Redesigning an antibody against a bacterial cytoskeletal protein

The target is a polymer-forming cytoskeletal protein from Planctomycetota: MAENSGGNTVIGSDASFKGEITFEGAMRVDGKFEGKIHSKGKLSLGRTAEIQAEVNAAHVTIEGGFRGQVSAQDRVEIAATARVQGDIRSTKLVVAEGATLVGNVNVSPDALKGSAPVNPQQPRPPEPPRR

The starting antibody Fv, numbered sequentially along each chain: VH: QVQLVQSGSELKKPGASVKVSCKASGYNFKFFNINWVRQAPGQGLEWMGWIGPSWGEATYAQGFTGRFVFSLDTSVSTAYLQISSLKAEDTAVYYCARDSESKDDPFDLYLGLGVWGQGTTVTVSS VL: DIQMTQSPSTLSASVGDRVTITCRASQSIGDALAWYQQKPGKAPKLLIYKASTLESGVPSRFSGSGSGTEFTLTISSLQPDDFATYYCQQVRYLPWTFGQGTKLEIK

The predicted pose of the binder on its target:
């Protein structure tokens, strides 16, 4: 049984935000957001949302426009109205009929573990091709 | 203002390696894939794949899953194509390209490749 | 993989002509079709996306139509600057694929 977080954070459809936000429980964004979002909780990006962000959360639901990257420990849900471009890492991914998803996807029980790129500024030497 | 500028042309012998750079400017590099497109002499365009801007995740078209490696350096907004064990048939112009954007809907999809580098000619001859 | 077949492979025409280039997909791609112009020694230039939407800065004499499997690029009154090679590309399903090209030559 999940514990309630108490209050929820909402960025309304008439709002525009650029920056970094951290929240504990749940947040819904219906407006414009550019930047970084960090949480151990749930993020909901509503139908009117226009998001360009690096997102880390436990659970991410996307109903609107999204460009960037999502790392979700538990789940990413992409609703029928969503238009998503970018990279997704999660243990689960649910894509509703009608959704659009273009990008790189890594979904597995251990997608967020281990061999993430060590430094994107200095990529590792390529390994020899296998036969 | 949005630009992709590639490194200069290369002349190589078979068996060598080459690394082509593609420096991006005028947009937020972290929000768009970089595509690579090959054009052999006198031939058409061939999509090689793309690399996402975050964790080194790349998608390669079939036929490019071996000696071709895409990489990034986000600190300098630069993508790279490395080709190892060069063969004569790797002689081509290599382009980097970014997805287009719609002014009316910045999250519209399936728009094709609106921004192109100038191309890098790689010549492999003995 | 979705095969994209252009016709004709080569087209000869005069300035002022109306020209049409056809692109056929081996399966439906909806409207996810782009057209490019390429001149010798230069990168391709996007002309049209989503089958019929003109890219910013592209002259209005260019137009595109079609959906599903059949698409056309039309130049209503050919100008000297329009002699080039034209490519279609489907961008609906990976891998993205180009047509083989249509070379438009002066008659």
């Amino acid at each position: 049984m999940a514990e309630n977080s108490g209050g929820n954070t909402v960025i309304g459809s008439d709002a525009s935000f650029k920056g970094e936000i951290t929240f504990e429980g749940a947040m819904r964004v219906d407006g414009k957001f550019e930047g970084k979002i960090h949480s151990k909780g749930k993020l909901s990006l509503g139908r009117t949302a226009e998001i360009q962000a690096e997102v880390n959360a436990a659970h991410v639901t996307i109903e609107g426009g999204f460009r960037g990257q999502v790392s979700a420990q538990d789940r990413v849900e992409i609703a029928a109205t969503a238009r998503v471009q970018g990279d997704i890492r999660s243990t689960k991914l649910v894509v509703a009929e009608g959704a659009t998803l273009v990008g790189n996807v890594n979904v597995s029980p251990d997608a967020l573990k281990g061999s993430a790129p060590v430094n994107p500024q200095q990529p590792r030497p390529p390994e020899p091709p296998r036969r | 203002q949005v630009q992709l500028v590639q490194s200069g042309s290369e002349l190589k012998k078979p068996g060598a390696s080459v690394k082509v750079s593609c420096k991006a400017s005028g947009y937020n590099f972290k929000f768009f894939n970089i595509n690579w497109v090959r054009q052999a002499p006198g031939q058409g365009l061939e999509w090689m794949g793309w690399i996402g801007p975050s964790w080194g995740e790349a998608t390669y078209a079939q036929g490019f899953t071996g000696r071709f490696v895409f990489s990034l350096d986000t600190s300098v907004s630069t993508a790279y194509l490395q080709i190892s064990s060069l063969k004569a048939e790797d002689t081509a112009v290599y382009y980097c390209a970014r997805d287009s954007e719609s002014k009316d809907d910045p999250f519209d999809l399936y728009l094709g490749l609106g921004v192109w580098g100038q191309g890098t000619t790689v010549t492999v001859s003995s | 993989d979705i095969q994209m077949t252009q016709s004709p492979s080569t087209l000869s025409a005069s300035v002022g002509d109306r020209v049409t280039i056809t692109c056929r997909a081996s399966q439906s791609i909806g409207d996810a079709l782009a057209w490019y112009q390429q001149k010798p020694g230069k990168a391709p230039k996007l002309l049209i996306y989503k089958a019929s939407t003109l890219e910013s800065g592209v002259p209005s004499r260019f137009s595109g139509s079609g959906s599903g499997t059949e698409f056309t690029l039309t130049i209503s009154s050919l100008q000297p600057d329009d002699f080039a090679t034209y490519y279609c590309q489907q961008v609906r399903y990976l891998p993205w694929t180009f047509g083989q090209g249509t070379k438009l030559e002066i008659k």

Every structure and every effect on binding here is computed, not measured.

Is binding gained or reduced with A to L at VH position 58? Prediction: greatly reduced. In CDR-H2, A58 only grazes target N104, and with leucine no reliable complex emerges. So faint a contact does not explain the loss. The starting design remains the parent, the best so far.

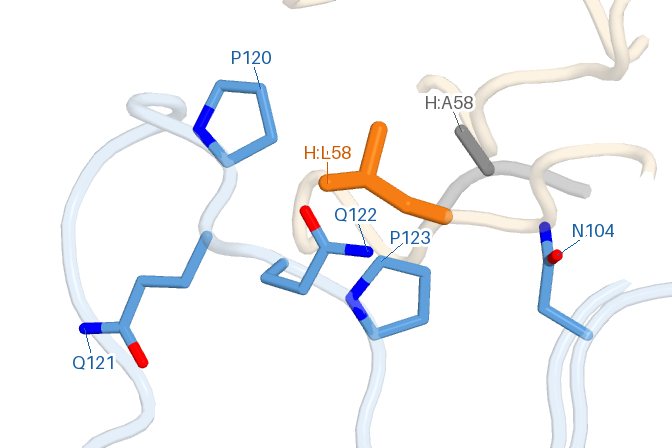
VH A to L at 58 near target N104, with the old side chain gray, the new one orange and target residues blue. Throughout, dashed lines are the polar contacts of just the one model drawn; the description keeps to bonds found in a majority of the models.

Is binding lower or higher after W to T at VH 50 and D to N at VH 108? Prediction: much lower, with no dependable pose. W50 covers target V102 and G103 and hydrogen-bonds to N104, while VH D108 merely brushes target R83. Losing the large ring is the likelier cause, though neither change is tested alone.

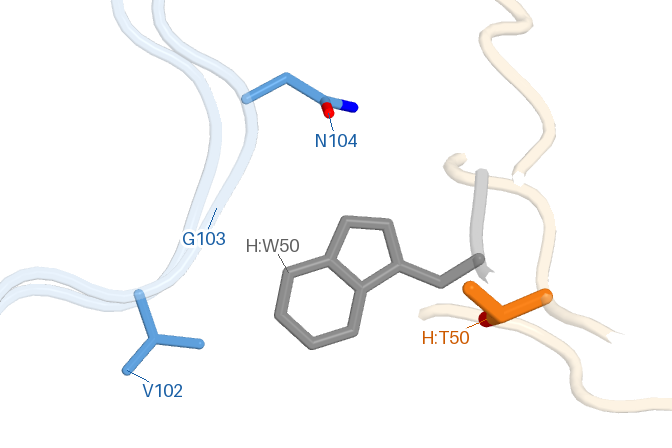
VH W to T at 50, with target V102, G103 and N104.

Would you estimate that S to G at VH 54 strengthens, weakens or preserves binding? Prediction: strengthens it. Serine rests against target Q69 and hydrogen-bonds to it. With glycine the antibody shifts, and the backbone bonds to target D87 instead. Removing the side chain may let CDR-H2 settle more comfortably. This becomes the parent.

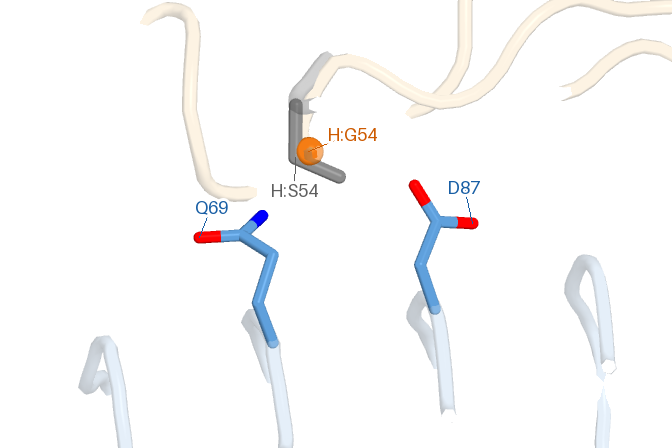
VH S to G at 54, with target Q69 and D87.

Does the variant with N to L at VH 33 and L to S at VL 94 improve binding? Prediction: yes, an improvement. In CDR-H1, N33 hardly reaches the target, whereas leucine nestles against target Q85, V102 and G103. As the pose adjusts, VH L109 gains target V84 and VL W96 gains target V102. VL 94 has no lasting contact either way, so a better-filled nonpolar patch is a plausible but unisolated cause. Both changes carry forward.

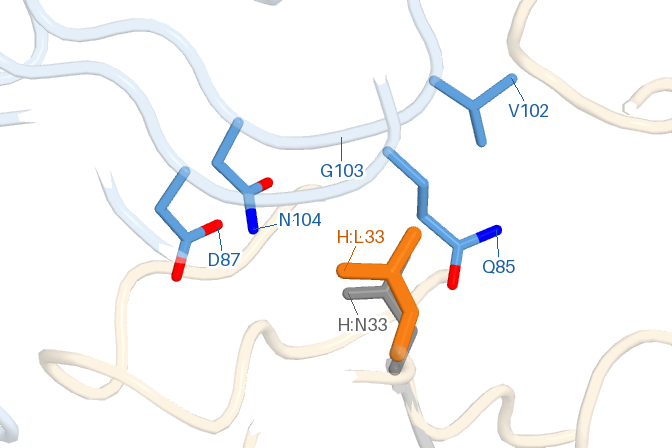
VH N to L at 33, with target Q85, V102 and G103.

Consider D to W at VH 105 and W to L at VL 96: does binding drop? Prediction: yes, steeply. In CDR-H3, D105 gives up its salt bridge to target R83, and tryptophan lies against target T48 and E50. VL L96 loses hold of target V102. The antibody moves, costing VH P106 its backbone bond to target R67, and a new salt bridge from VH D99 to that arginine evidently cannot compensate.

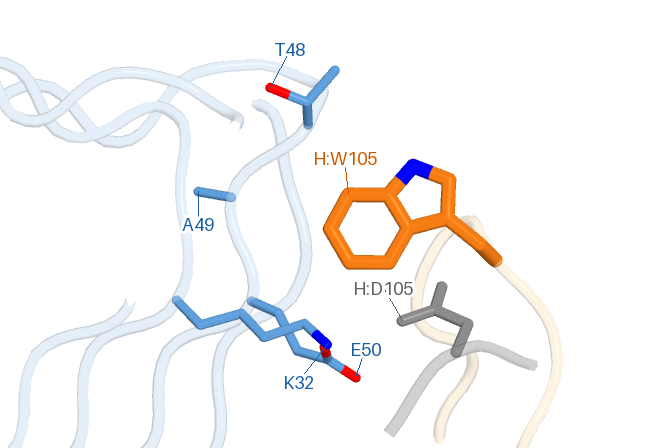
VH D to W at 105 near target T48 and E50, with the old binder laid onto the new pose.

Is binding gained or reduced with G to H at VH 54 and F to V at VH 107? Prediction: sharply reduced. F107 spans target E50, I51, Q52, G65, F66 and R67, and the smaller valine misses Q52 and R67. Histidine leans on target Q69, which glycine only skims in this parent. In the altered pose, VH D105 nears the like charge of target E50, and VH L33 loses target Q85 and V102. Either change could contribute.

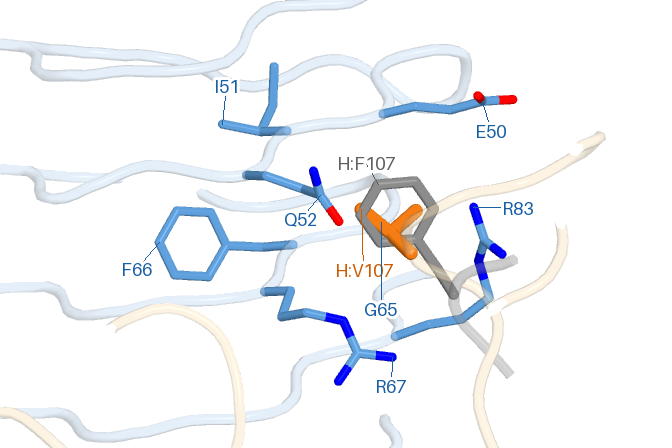
VH F to V at 107, with target E50 to Q52 and G65 to R67.

Is binding lower or higher after L to F at VH 33 and W to S at VH 55? Prediction: far lower. Phenylalanine trades target Q85 and V102 for G86 and N104. W55 lies across target Q69 to S71 and D87 to R89, while serine keeps only D87, with a hydrogen bond. The shifted pose also puts like charges together: VH K30 by target K36, and VH E57 by target D87. This pair alone cannot apportion the blame.

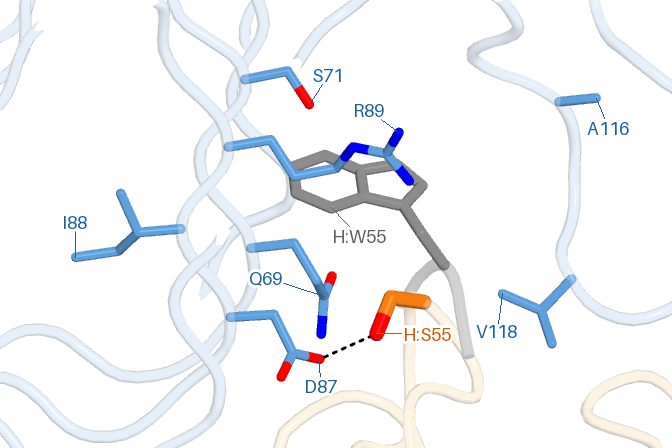
VH W to S at 55, with target Q69, S71 and D87 to R89.

By your estimate, do F to I at VH 32 and L to I at VH 109 strengthen, weaken or preserve binding? Prediction: they weaken it. F32 rests on target R67, which I32 scarcely reaches. At VH 109, isoleucine keeps target T100 and V102 but loses R83, V84 and Q85. Isoleucine branches close to the backbone, so it may fit these spots poorly despite being just as nonpolar.

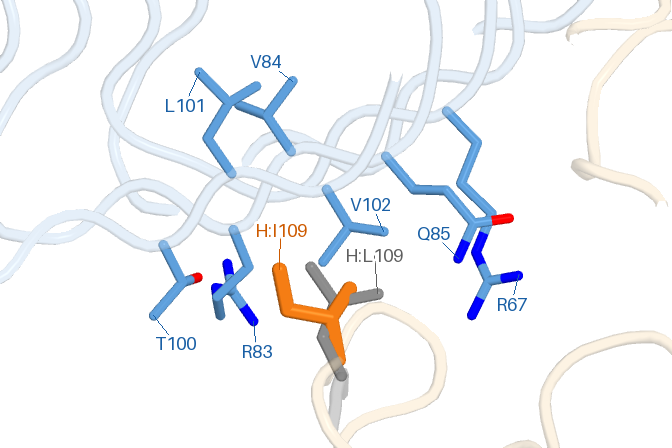
VH L to I at 109, with target R83 to Q85, T100 and V102.

Does N to K at VH 28 represent an improvement in binding? Prediction: no, a regression. A hydrogen bond from CDR-H1 to target E34 becomes a salt bridge, and the pose shifts. The contacts do not explain the decline, but pairing opposite charges is no guarantee, since both must shed water to meet.

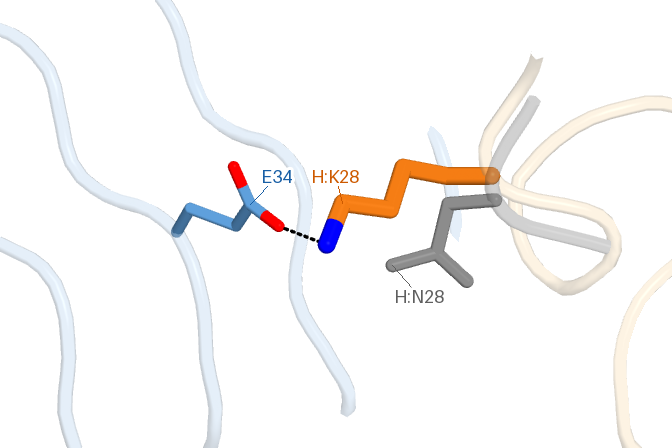
VH N to K at 28, with target E34.

Judge G to F at VH 56 together with T to K at VH 59: does binding drop? Prediction: yes, heavily, leaving no trustworthy pose. G56 has no stable target contact, while T59 bonds to target N104 through both backbone and side chain. Lysine may spoil that pairing, or phenylalanine may distort the CDR-H2 turn.

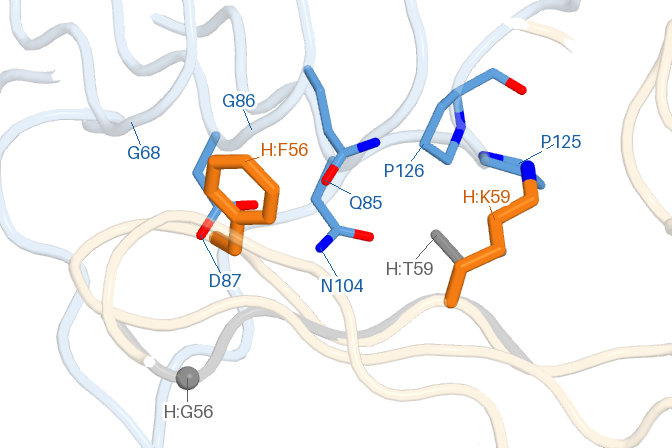
VH G to F at 56 and T to K at 59, laid onto the parent's pose near target D87 and N104.

Is binding gained or reduced with G to Y at VH 54? Prediction: reduced. Tyrosine touches target Q69 and hydrogen-bonds to target E54, but VH K30 loses its salt bridge to that glutamate. VH F31 also loses target G68, and VH W55 loses target I88. With glycine ahead of serine and tyrosine, and histidine part of a losing pair, a side chain here seems to obstruct more than it adds.

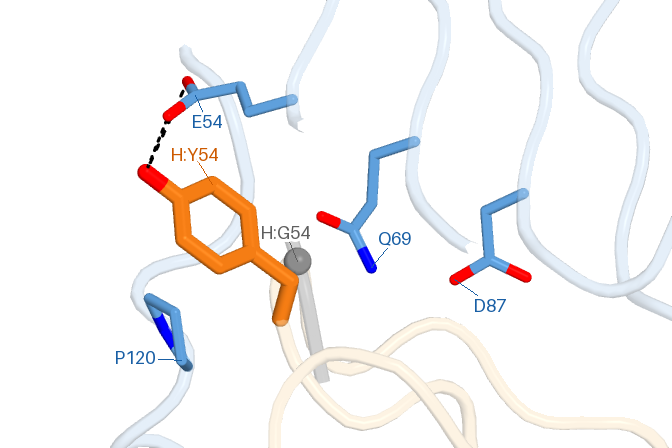
VH G to Y at 54, with target E54, Q69 and D87.

Is binding lower or higher after W to S at VH 55 alone? Prediction: neither; essentially the same. A broad contact across two target strands again shrinks to D87, and the bonds from VH K30 to target E54 and VH E57 to target N106 disappear. Perhaps serine's hydrogen bond to D87 compensates. The earlier paired loss therefore points to phenylalanine at VH 33, alone or in combination. The parent keeps W55.

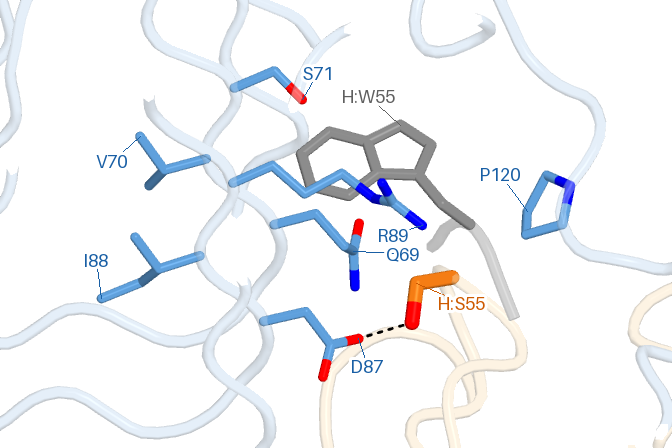
VH W to S at 55, with target Q69 to S71 and D87 to R89.

What is your estimate for F to Y at VH 32 with D to N at VH 105: stronger, weaker or preserved binding? Prediction: about preserved. Tyrosine keeps a ring on target R67. Asparagine retains only a faint touch on target R83, and VH K30 loses its salt bridge to target E54. Unless tyrosine offsets their loss, these two salt bridges look dispensable. The parent stands.

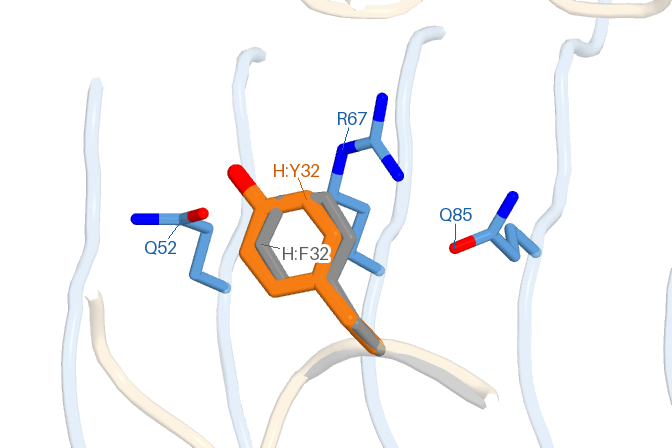
VH F to Y at 32, with target Q52, R67 and Q85.

Does the variant with G to D at VH 52 and T to I at VH 59 improve binding? Prediction: no, a large regression, with no credible complex. G52 sits at the edge of contact with target D87 and N104, so aspartate could bring crowding and repulsion. Isoleucine lacks the hydroxyl that T59 offers target N104. Either could be responsible.

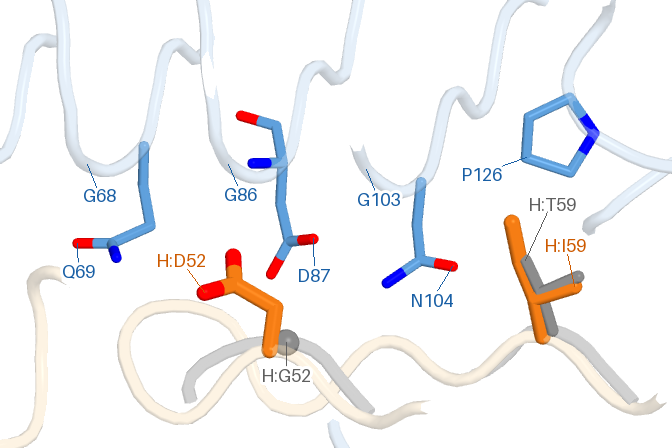
VH G to D at 52 and T to I at 59, laid onto the parent's pose near target D87 and N104.

Take L to P at VH 33 and E to K at VH 57: does binding drop? Prediction: yes, drastically, and no pose is reliable. Proline replaces the leucine covering target Q85, V102 and G103, and constrains the backbone. E57 hydrogen-bonds to target N104 through its backbone and also bonds to target N106; lysine reverses its charge. The two effects cannot be separated.

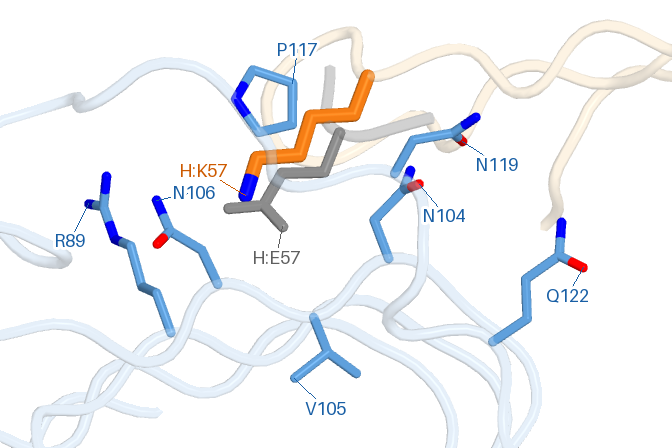
VH E to K at 57, with target R89, N104 and N106.

Is binding gained or reduced with Y to L at VH 110? Prediction: gained. In CDR-H3, tyrosine contacts target T100 and V102, and leucine keeps only T100. VH L109 also loses target V102, and VH F31 loses target G68. These losses do not explain the gain, though a smaller side chain might ease the loop's fit. The change is kept.

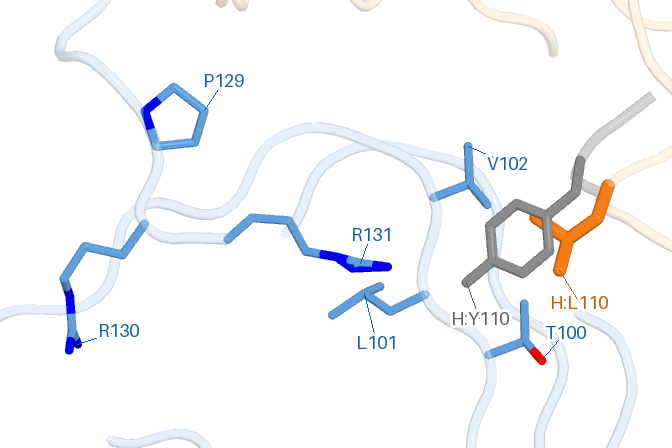
VH Y to L at 110, with target T100 to V102.

The best design is predicted to bind far better than the start, in a confidently modelled complex. It carries N to L at 33, S to G at 54 and Y to L at 110 in VH, and L to S at 94 in VL: VH: QVQLVQSGSELKKPGASVKVSCKASGYNFKFFLINWVRQAPGQGLEWMGWIGPGWGEATYAQGFTGRFVFSLDTSVSTAYLQISSLKAEDTAVYYCARDSESKDDPFDLLLGLGVWGQGTTVTVSS VL: DIQMTQSPSTLSASVGDRVTITCRASQSIGDALAWYQQKPGKAPKLLIYKASTLESGVPSRFSGSGSGTEFTLTISSLQPDDFATYYCQQVRYSPWTFGQGTKLEIK

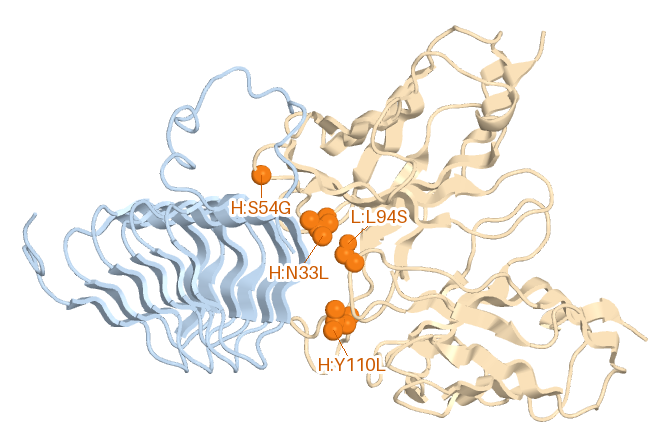
The final complex, with the target pale blue, the antibody pale orange and side chains differing from the start as orange spheres.

What does this target want? The predictions favor nonpolar cover for its strands, mostly from VH. Aromatic rings at VH 31, 32 and 107 surround target R67, while VH L33, VH W50 and VL W96 gather on target V102. Leucine suits VH 109, along target R83 to Q85, and VH 110, on target T100. VH W50, E57 and T59 supply hydrogen bonds to target N104, and glycine at VH 54 lets the backbone meet target D87. The tryptophan at VH 55 and the salt bridge from VH D105 appear more negotiable.

The predictions argue against added bulk at VH 54 and 58 and lysine at VH 28. Less certainly, since these changes come in pairs, they disfavor replacing the glycines at VH 52 and 56, placing phenylalanine or proline at VH 33, shrinking the rings at VH 50, VH 107 or VL 96, and disturbing the partners of target N104.